A binder at this site had to deal with helices and loops where charged glutamates and lysines lay close to small hydrophobic patches. Covering nonpolar surface is favorable, but any polar group that loses its water along the way needs a new partner. The target was a DUF6036 domain-containing protein from the Terrabacteria group, and the binder was an antibody Fv.

Target sequence: MDKTPLFAELNDNLANENITLEIICAGGFVLEYYNLRGTQDVDAFYTENEKIRNIIQQVGEKYNANEPDELWLNNSVANMNRIPPRKICTPVFQFSHLTVLMPPLDYILGMKLESGRERDKHDSAEIIRRLKLIRGYRPKSV

Starting design: VH: QVQLVQSGAEVKKPGASVKVSCKAFGYDLTRVQIHWVRQAPGQGLEWVGWIRLGSGYIRYAQKFQGRVTMTRDTSISTAYMELSRLRSDDTAVYYCARLGKKFTGGLDSWGQGTMVTVSS VL: DIQMTQSPSSVSASVGDRVTIACQASQYVYNLLNWYQQRPGKAPQLLIYAADKLQSGVPSRFSGSGSGTDFTLTINSLQPEDFATYYCQQGYGSSFTFGGGTKLEIK

Predicted complex (target, then binder):
Amino acid sequence: MDKTPLFAELNDNLANENITLEIICAGGFVLEYYNLRGTQDVDAFYTENEKIRNIIQQVGEKYNANEPDELWLNNSVANMNRIPPRKICTPVFQFSHLTVLMPPLDYILGMKLESGRERDKHDSAEIIRRLKLIRGYRPKSV
Amino acid sequence: QVQLVQSGAEVKKPGASVKVSCKAFGYDLTRVQIHWVRQAPGQGLEWVGWIRLGSGYIRYAQKFQGRVTMTRDTSISTAYMELSRLRSDDTAVYYCARLGKKFTGGLDSWGQGTMVTVSS
Amino acid sequence: DIQMTQSPSSVSASVGDRVTIACQASQYVYNLLNWYQQRPGKAPQLLIYAADKLQSGVPSRFSGSGSGTDFTLTINSLQPEDFATYYCQQGYGSSFTFGGGTKLEIK
């Protein structure tokens, strides 16, 4: 599901409040970005305050994207000590007040291998398969 | 499958208020987001605002800010729209409609409409 | 508010004809553009959501296309029941705004 309009509207609301926000994507949304699987929410690393939380909630309510117990964009973090360094991330969106950064797939693999959760074992296998395809492919006419 | 049933027609004088109800029937009614849309005689559709039944979260069109109040009663799955300081150009059919699928924004189920006539 | 401009405001056509209705947004609305049919004396009904997705129960002779600012509704092989007023509506902005409508009349 293309979440671009949600991020664009999040940026607009941040701009109205003169707030800047940078998020580093995590969890299933990274896999969705790399076309490995879909997800219903956006897990990310970011600093939250009451204003930012309210803005995220407002956007999600409009798009019917919030769940009863979880916002569409959340920082339900498995390990804040593993925040990806900004310098290895690719900017996916660079709006006026919102920057959305995407970590490399192999960084996410490392996090998932340390986790031990059953979902993370499945995700790790899909990531490994994707990385083998990318690294093993050699076009004939280069 | 959500059905929406609205309250009956109203006749009001300028300066009065009107409160229109919209009762929802179906599954998962606390997640239903109700939009209010009006249509003056012979005119197009005009969005008034929305309310989510479960949370009560709201958004109003700028034109109606300060004159419209949207509320709900979750025990009877009913949304309300109240418009105050009525004037003749508020004469319209007022519809409630449900927001459909996530991230897509279409109004996929509509009430039958409530005629509100404002005349001196 | 994002302004929605529909054209034409009315069109006369015969049963079996192909009709195209245009809708233009004053700002970029991504694919968040919906189409409605309204028969006289009835509430509007959703036809197309997210620019090109057919609502359940809507005949396949209806289709939508476009993204960003320019959108079209196409009705292939008009039927007698298709003579109605059609509205576009954007769902991106802070207000949901409708086009002015296109009345489709029998020739």

Every structure and binding outcome here was computed, with no affinity measurement behind it. Antibody residues carry H: or L: for the heavy or light chain, numbered sequentially along each, and target residues have no prefix. Each mutant was built on and compared with the best design so far, the incumbent.

L:Y30->A, in CDR-L1, ranked far worse than the starting design. The tyrosine had rested against T4, P5 and A8 on the target's N-terminal helix. The mutant could not be placed confidently, but a methyl group probably covered too little of that surface.

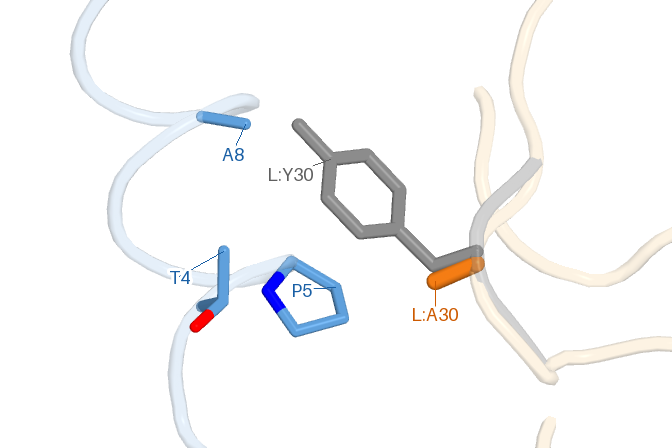
L:Y30->A overlaid on the earlier pose near T4, P5 and A8, with the old side chain gray, the new one orange and target residues blue. Throughout, dashed lines are the polar contacts of just the one model drawn; some don't hold up in repeat predictions, and the text doesn't count them.

With H:R59->Y in CDR-H2, predicted binding was weaker. The arginine had only grazed Q58, and the mutant's pose was uncertain, so the contacts did not explain the loss.

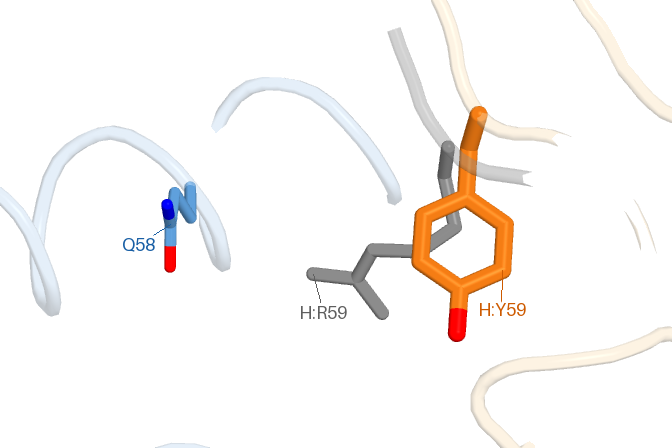
H:R59->Y beside target residue Q58.

H:F103->L, in CDR-H3, made the modelled interaction much weaker. Phenylalanine had packed against M1, L6 and A65 while its backbone hydrogen-bonded to that of Y63. No reliable pose emerged for leucine, which is also hydrophobic but may have lacked the reach and flat face of the ring.

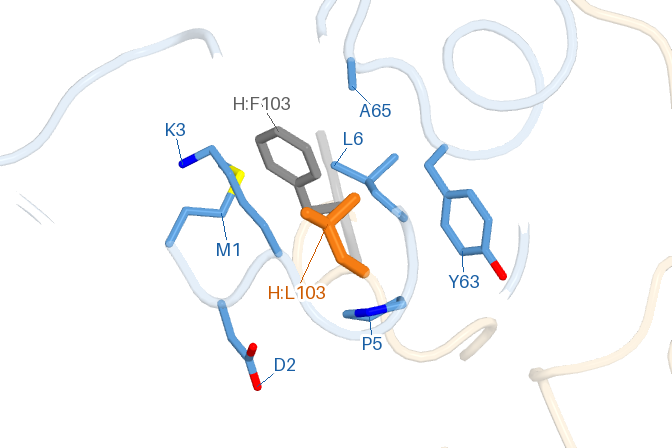
H:F103->L among M1, L6, Y63 and A65.

H:L99->I, in the same loop, was inferior by the score. Leucine had made only glancing contact with K62 and N64. Branching closer to the backbone might have disturbed the loop, though without a trustworthy pose this remained a guess.

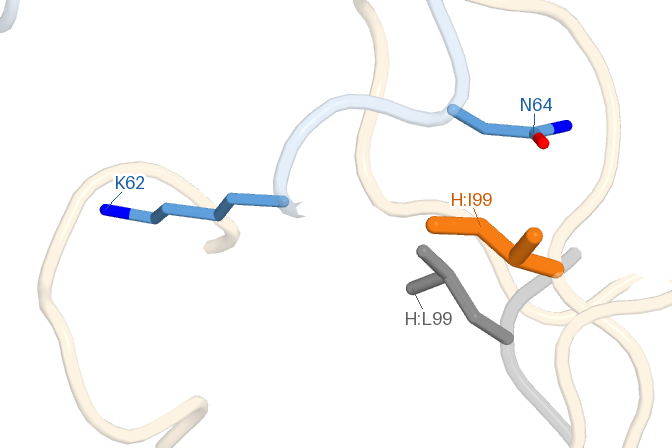
H:L99->I near K62 and N64.

H:R59->H ranked worse and gave no dependable pose. Two different rings had now fared worse than arginine despite its marginal contact with Q58, perhaps because its charge or flexibility helped indirectly.

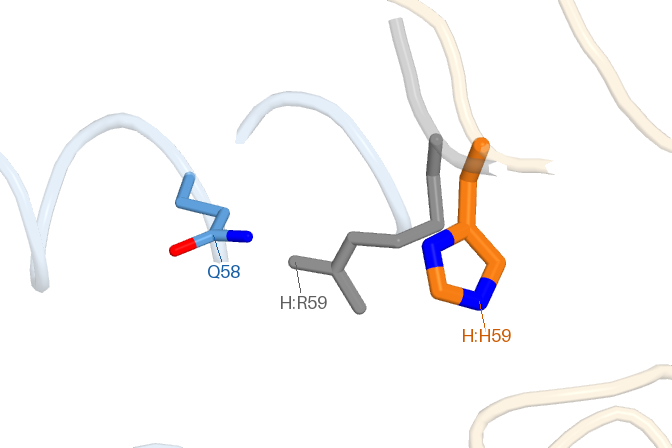
H:R59->H next to Q58.

Predicted binding was far weaker for L:Y30->N. Its placement was unresolved, but like alanine, asparagine had no ring to lay over T4, P5 and A8. Together the two mutants suggested a need for broad packing that a small polar group could not meet.

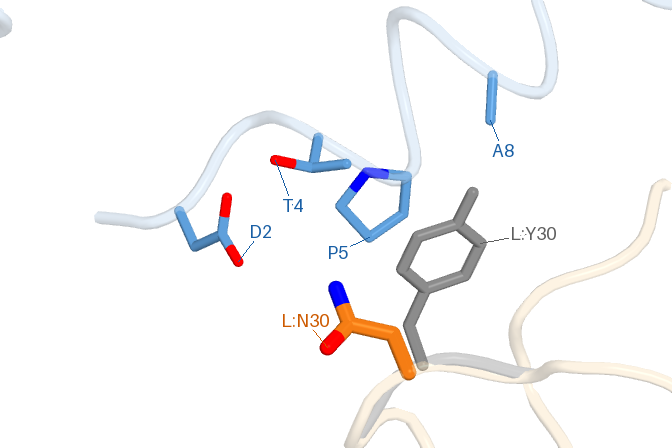
L:Y30->N overlaid on the earlier pose, with D2, T4, P5 and A8.

The CDR-L3 pair L:G91->D and L:Y92->V ranked far worse, leaving the starting design as the incumbent. The glycine backbone had hydrogen-bonded to K62. The tyrosine had covered P5, A8 and E9, bonded to D12, and engaged K62 and Y63 through its backbone. Crowding at the glycine and loss of the ring were both plausible causes, but the pair, which lacked a confident structure, could not separate them.

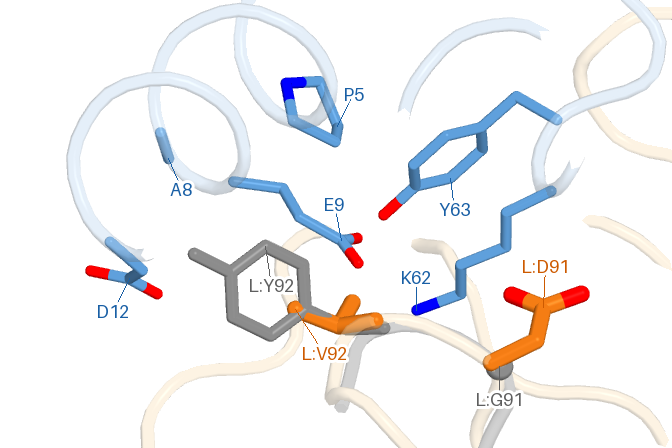
L:G91->D and L:Y92->V overlaid on the earlier pose, with P5, A8, E9, D12, K62 and Y63.

H:F103->Y ranked better and became the incumbent. The residue kept its packing on L6 and A65 and its backbone bond with Y63, although M1 dropped out of its contacts in this model. It also gained a hydrogen bond to the backbone of Q40. Unlike leucine, tyrosine preserved the aromatic shape, and its hydroxyl apparently found a polar partner at the edge of the patch.

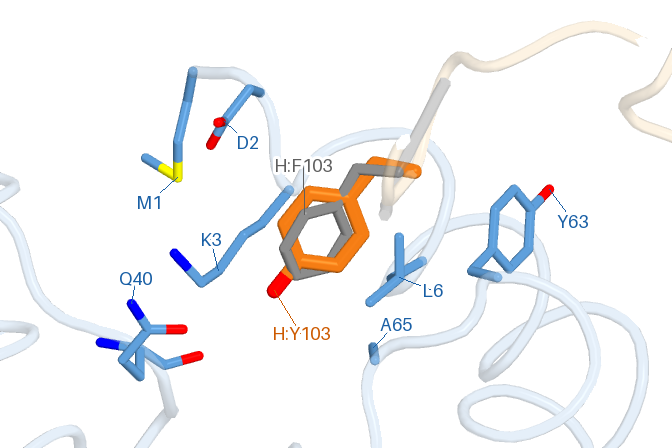
H:F103->Y with M1, L6, Q40, Y63 and A65.

The modelled interaction grew stronger with H:R52->N in CDR-H2, and this mutation was carried forward too. Arginine had packed against E61 and N64, forming a salt bridge to the first and a hydrogen bond to the second. Asparagine gave these up, but kept a bond to the E61 backbone and hydrogen-bonded to its side chain. Elsewhere, backbone bonds appeared from H:R31 to N64 and from L:G93 to E9, while the bonds from H:K102 to Q40 and from the L:Y92 backbone to K62 disappeared. The shorter residue may have let the interface settle better, at the price of a salt bridge that water would weaken anyway.

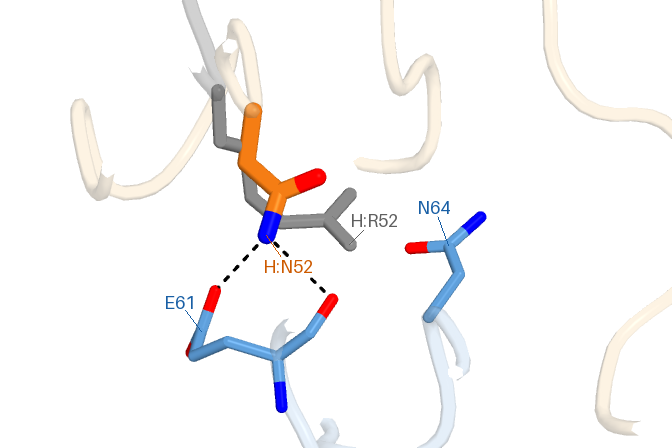
H:R52->N beside E61 and N64.

L:Y92->V on its own was far inferior to this incumbent by the score. Tyrosine had lain across P5, A8 and E9, hydrogen-bonding to D12 and the backbones of A8 and E9, whereas valine merely brushed K62 and Y63. L:Y30 also lost its packing on A8, and the backbones of L:G91 and L:G93 lost bonds to K62 and E9, respectively. The tyrosine thus seemed to hold its neighbors in place as well.

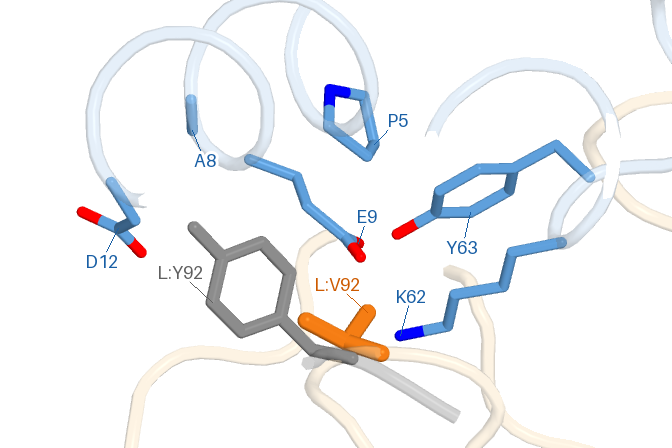
L:Y92->V with P5, A8, E9, D12, K62 and Y63.

Combining H:Y103->F with L:Y92->Q left predicted binding much weaker. Phenylalanine lost the Q40 bond and the M1 contact present in the incumbent. Glutamine made only a backbone bond to K62, abandoning the tyrosine's contacts along the N-terminal helix, and L:G93 lost its bond to E9. Earlier single mutants had favored tyrosine at both positions, so both mutations probably contributed, in unknown shares.

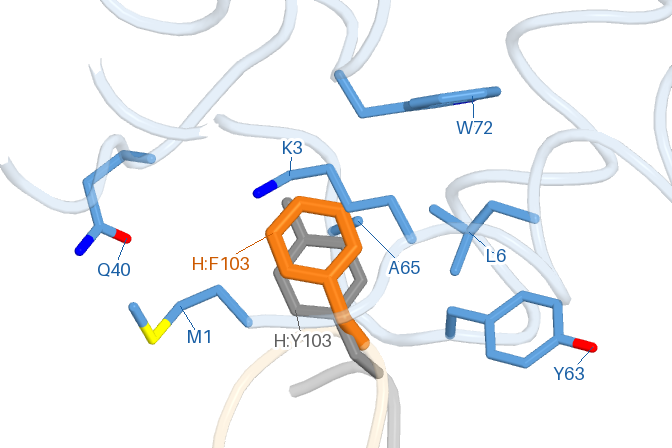
H:Y103->F among M1, K3, L6, Q40, Y63, A65 and W72.

H:W50->N, in CDR-H2, ranked far worse. Tryptophan had pressed against E61 and K62, whose charged tips sit on carbon chains that an indole can cover. Asparagine made no lasting contact, and hydrogen bonds from H:R31, H:Q33 and H:N52 vanished too. New packing by H:R59, H:L99 and H:K102 evidently did not compensate.

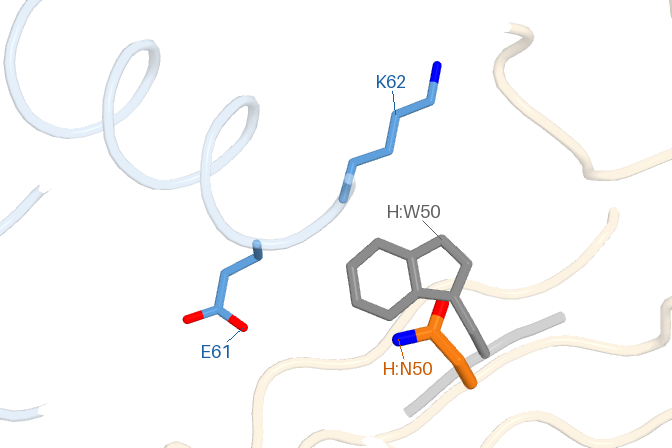
H:W50->N beside E61 and K62.

Together, H:G105->V in CDR-H3 and L:L32->V in CDR-L1 were superior by the score, and both entered the incumbent. The light-chain leucine had touched P5 and Y63, and its replacement kept only P5. The heavy-chain valine now packed against Y63, where glycine had made no steady contact. H:K102 gained packing on A65, and H:Y103 on W72. This looked like a handover of Y63 between chains, though neither mutation was tested alone.

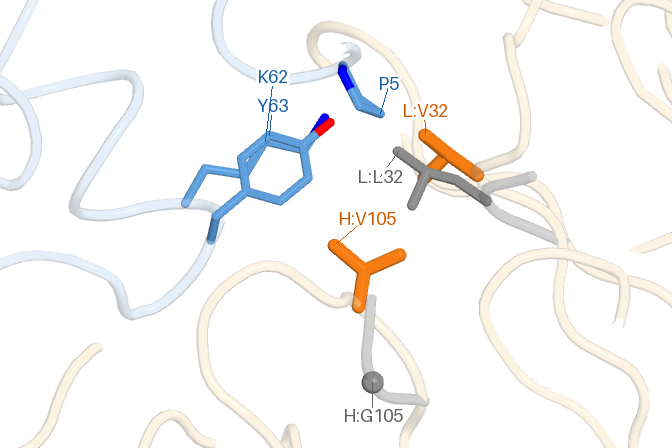
H:G105->V and L:L32->V around P5, K62 and Y63.

H:K102->R, in CDR-H3, left predicted binding essentially unchanged, and lysine stayed. Arginine retained the A65 packing and E67 salt bridge, adding a salt bridge to D41, hydrogen bonds to Q40 and the A65 backbone, and further packing. The cost of desolvating and ordering these groups may have cancelled their benefit.

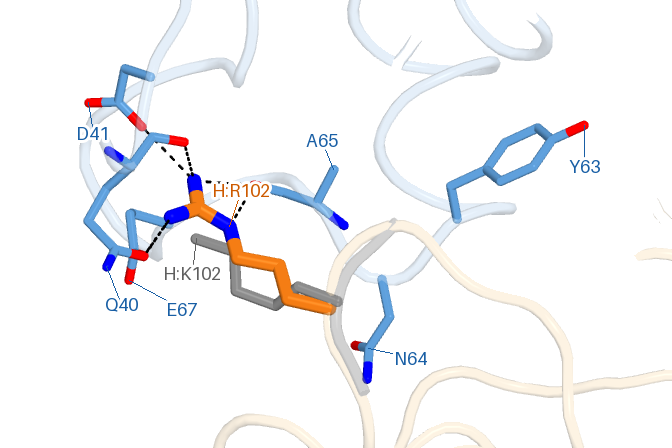
H:K102->R with Q40, D41, A65 and E67.

With L:V32->A and L:G93->F, the modelled interaction became far weaker, and neither was kept. Alanine no longer reached P5, while phenylalanine retained the backbone bond to K62 but lost the one to E9. New contacts from L:N31 to D2 and from L:Y92 to P5 and K62 did not make up the difference. Lost packing, a strained CDR-L3 or both could have been responsible.

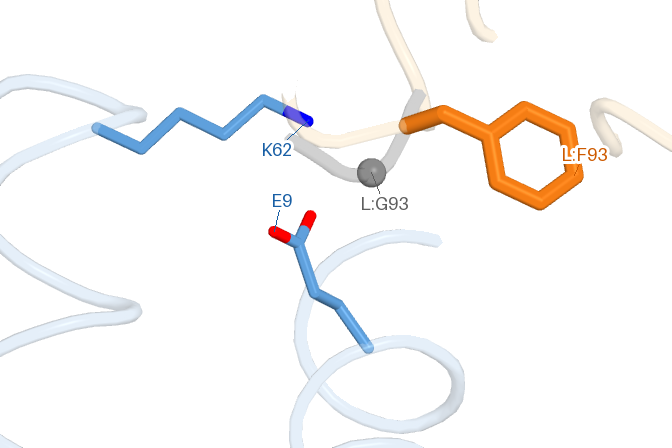
L:G93->F near E9 and K62.

The best design overall carried H:R52->N, H:F103->Y, H:G105->V and L:L32->V. It ranked far better than the start, and its interface was predicted with confidence.

Final design: VH: QVQLVQSGAEVKKPGASVKVSCKAFGYDLTRVQIHWVRQAPGQGLEWVGWINLGSGYIRYAQKFQGRVTMTRDTSISTAYMELSRLRSDDTAVYYCARLGKKYTVGLDSWGQGTMVTVSS VL: DIQMTQSPSSVSASVGDRVTIACQASQYVYNVLNWYQQRPGKAPQLLIYAADKLQSGVPSRFSGSGSGTDFTLTINSLQPEDFATYYCQQGYGSSFTFGGGTKLEIK

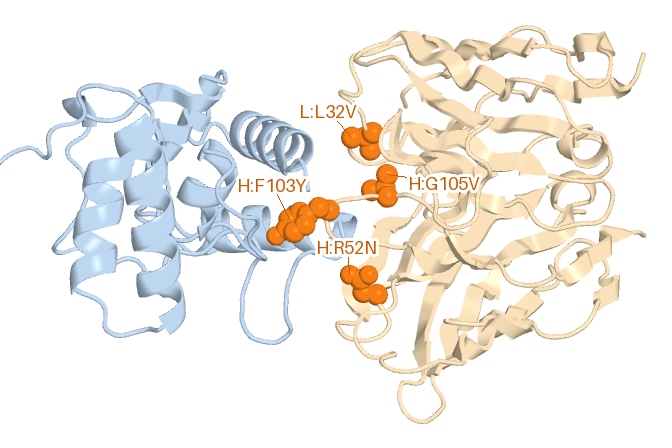
The final complex, with the target pale blue, the binder pale orange and side chains that differ from the start as orange spheres.

The predictions favored an interface carried by aromatics: L:Y30 and L:Y92 along the N-terminal helix, H:W50 over E61 and K62, and H:Y103 against L6 and A65 with a bond to the Q40 backbone. Around these, they preferred a compact hydrogen-bonding asparagine at H:52 and the valine pair at H:105 and L:32 for Y63 and P5. Either lysine or arginine served at H:102, opposite E67. They argued against shrinking any of those aromatics, placing a ring at H:59 or using isoleucine at H:99. The glycines at L:91 and L:93, whose backbones bonded to K62, also looked safest left alone, although that evidence came only from double mutants.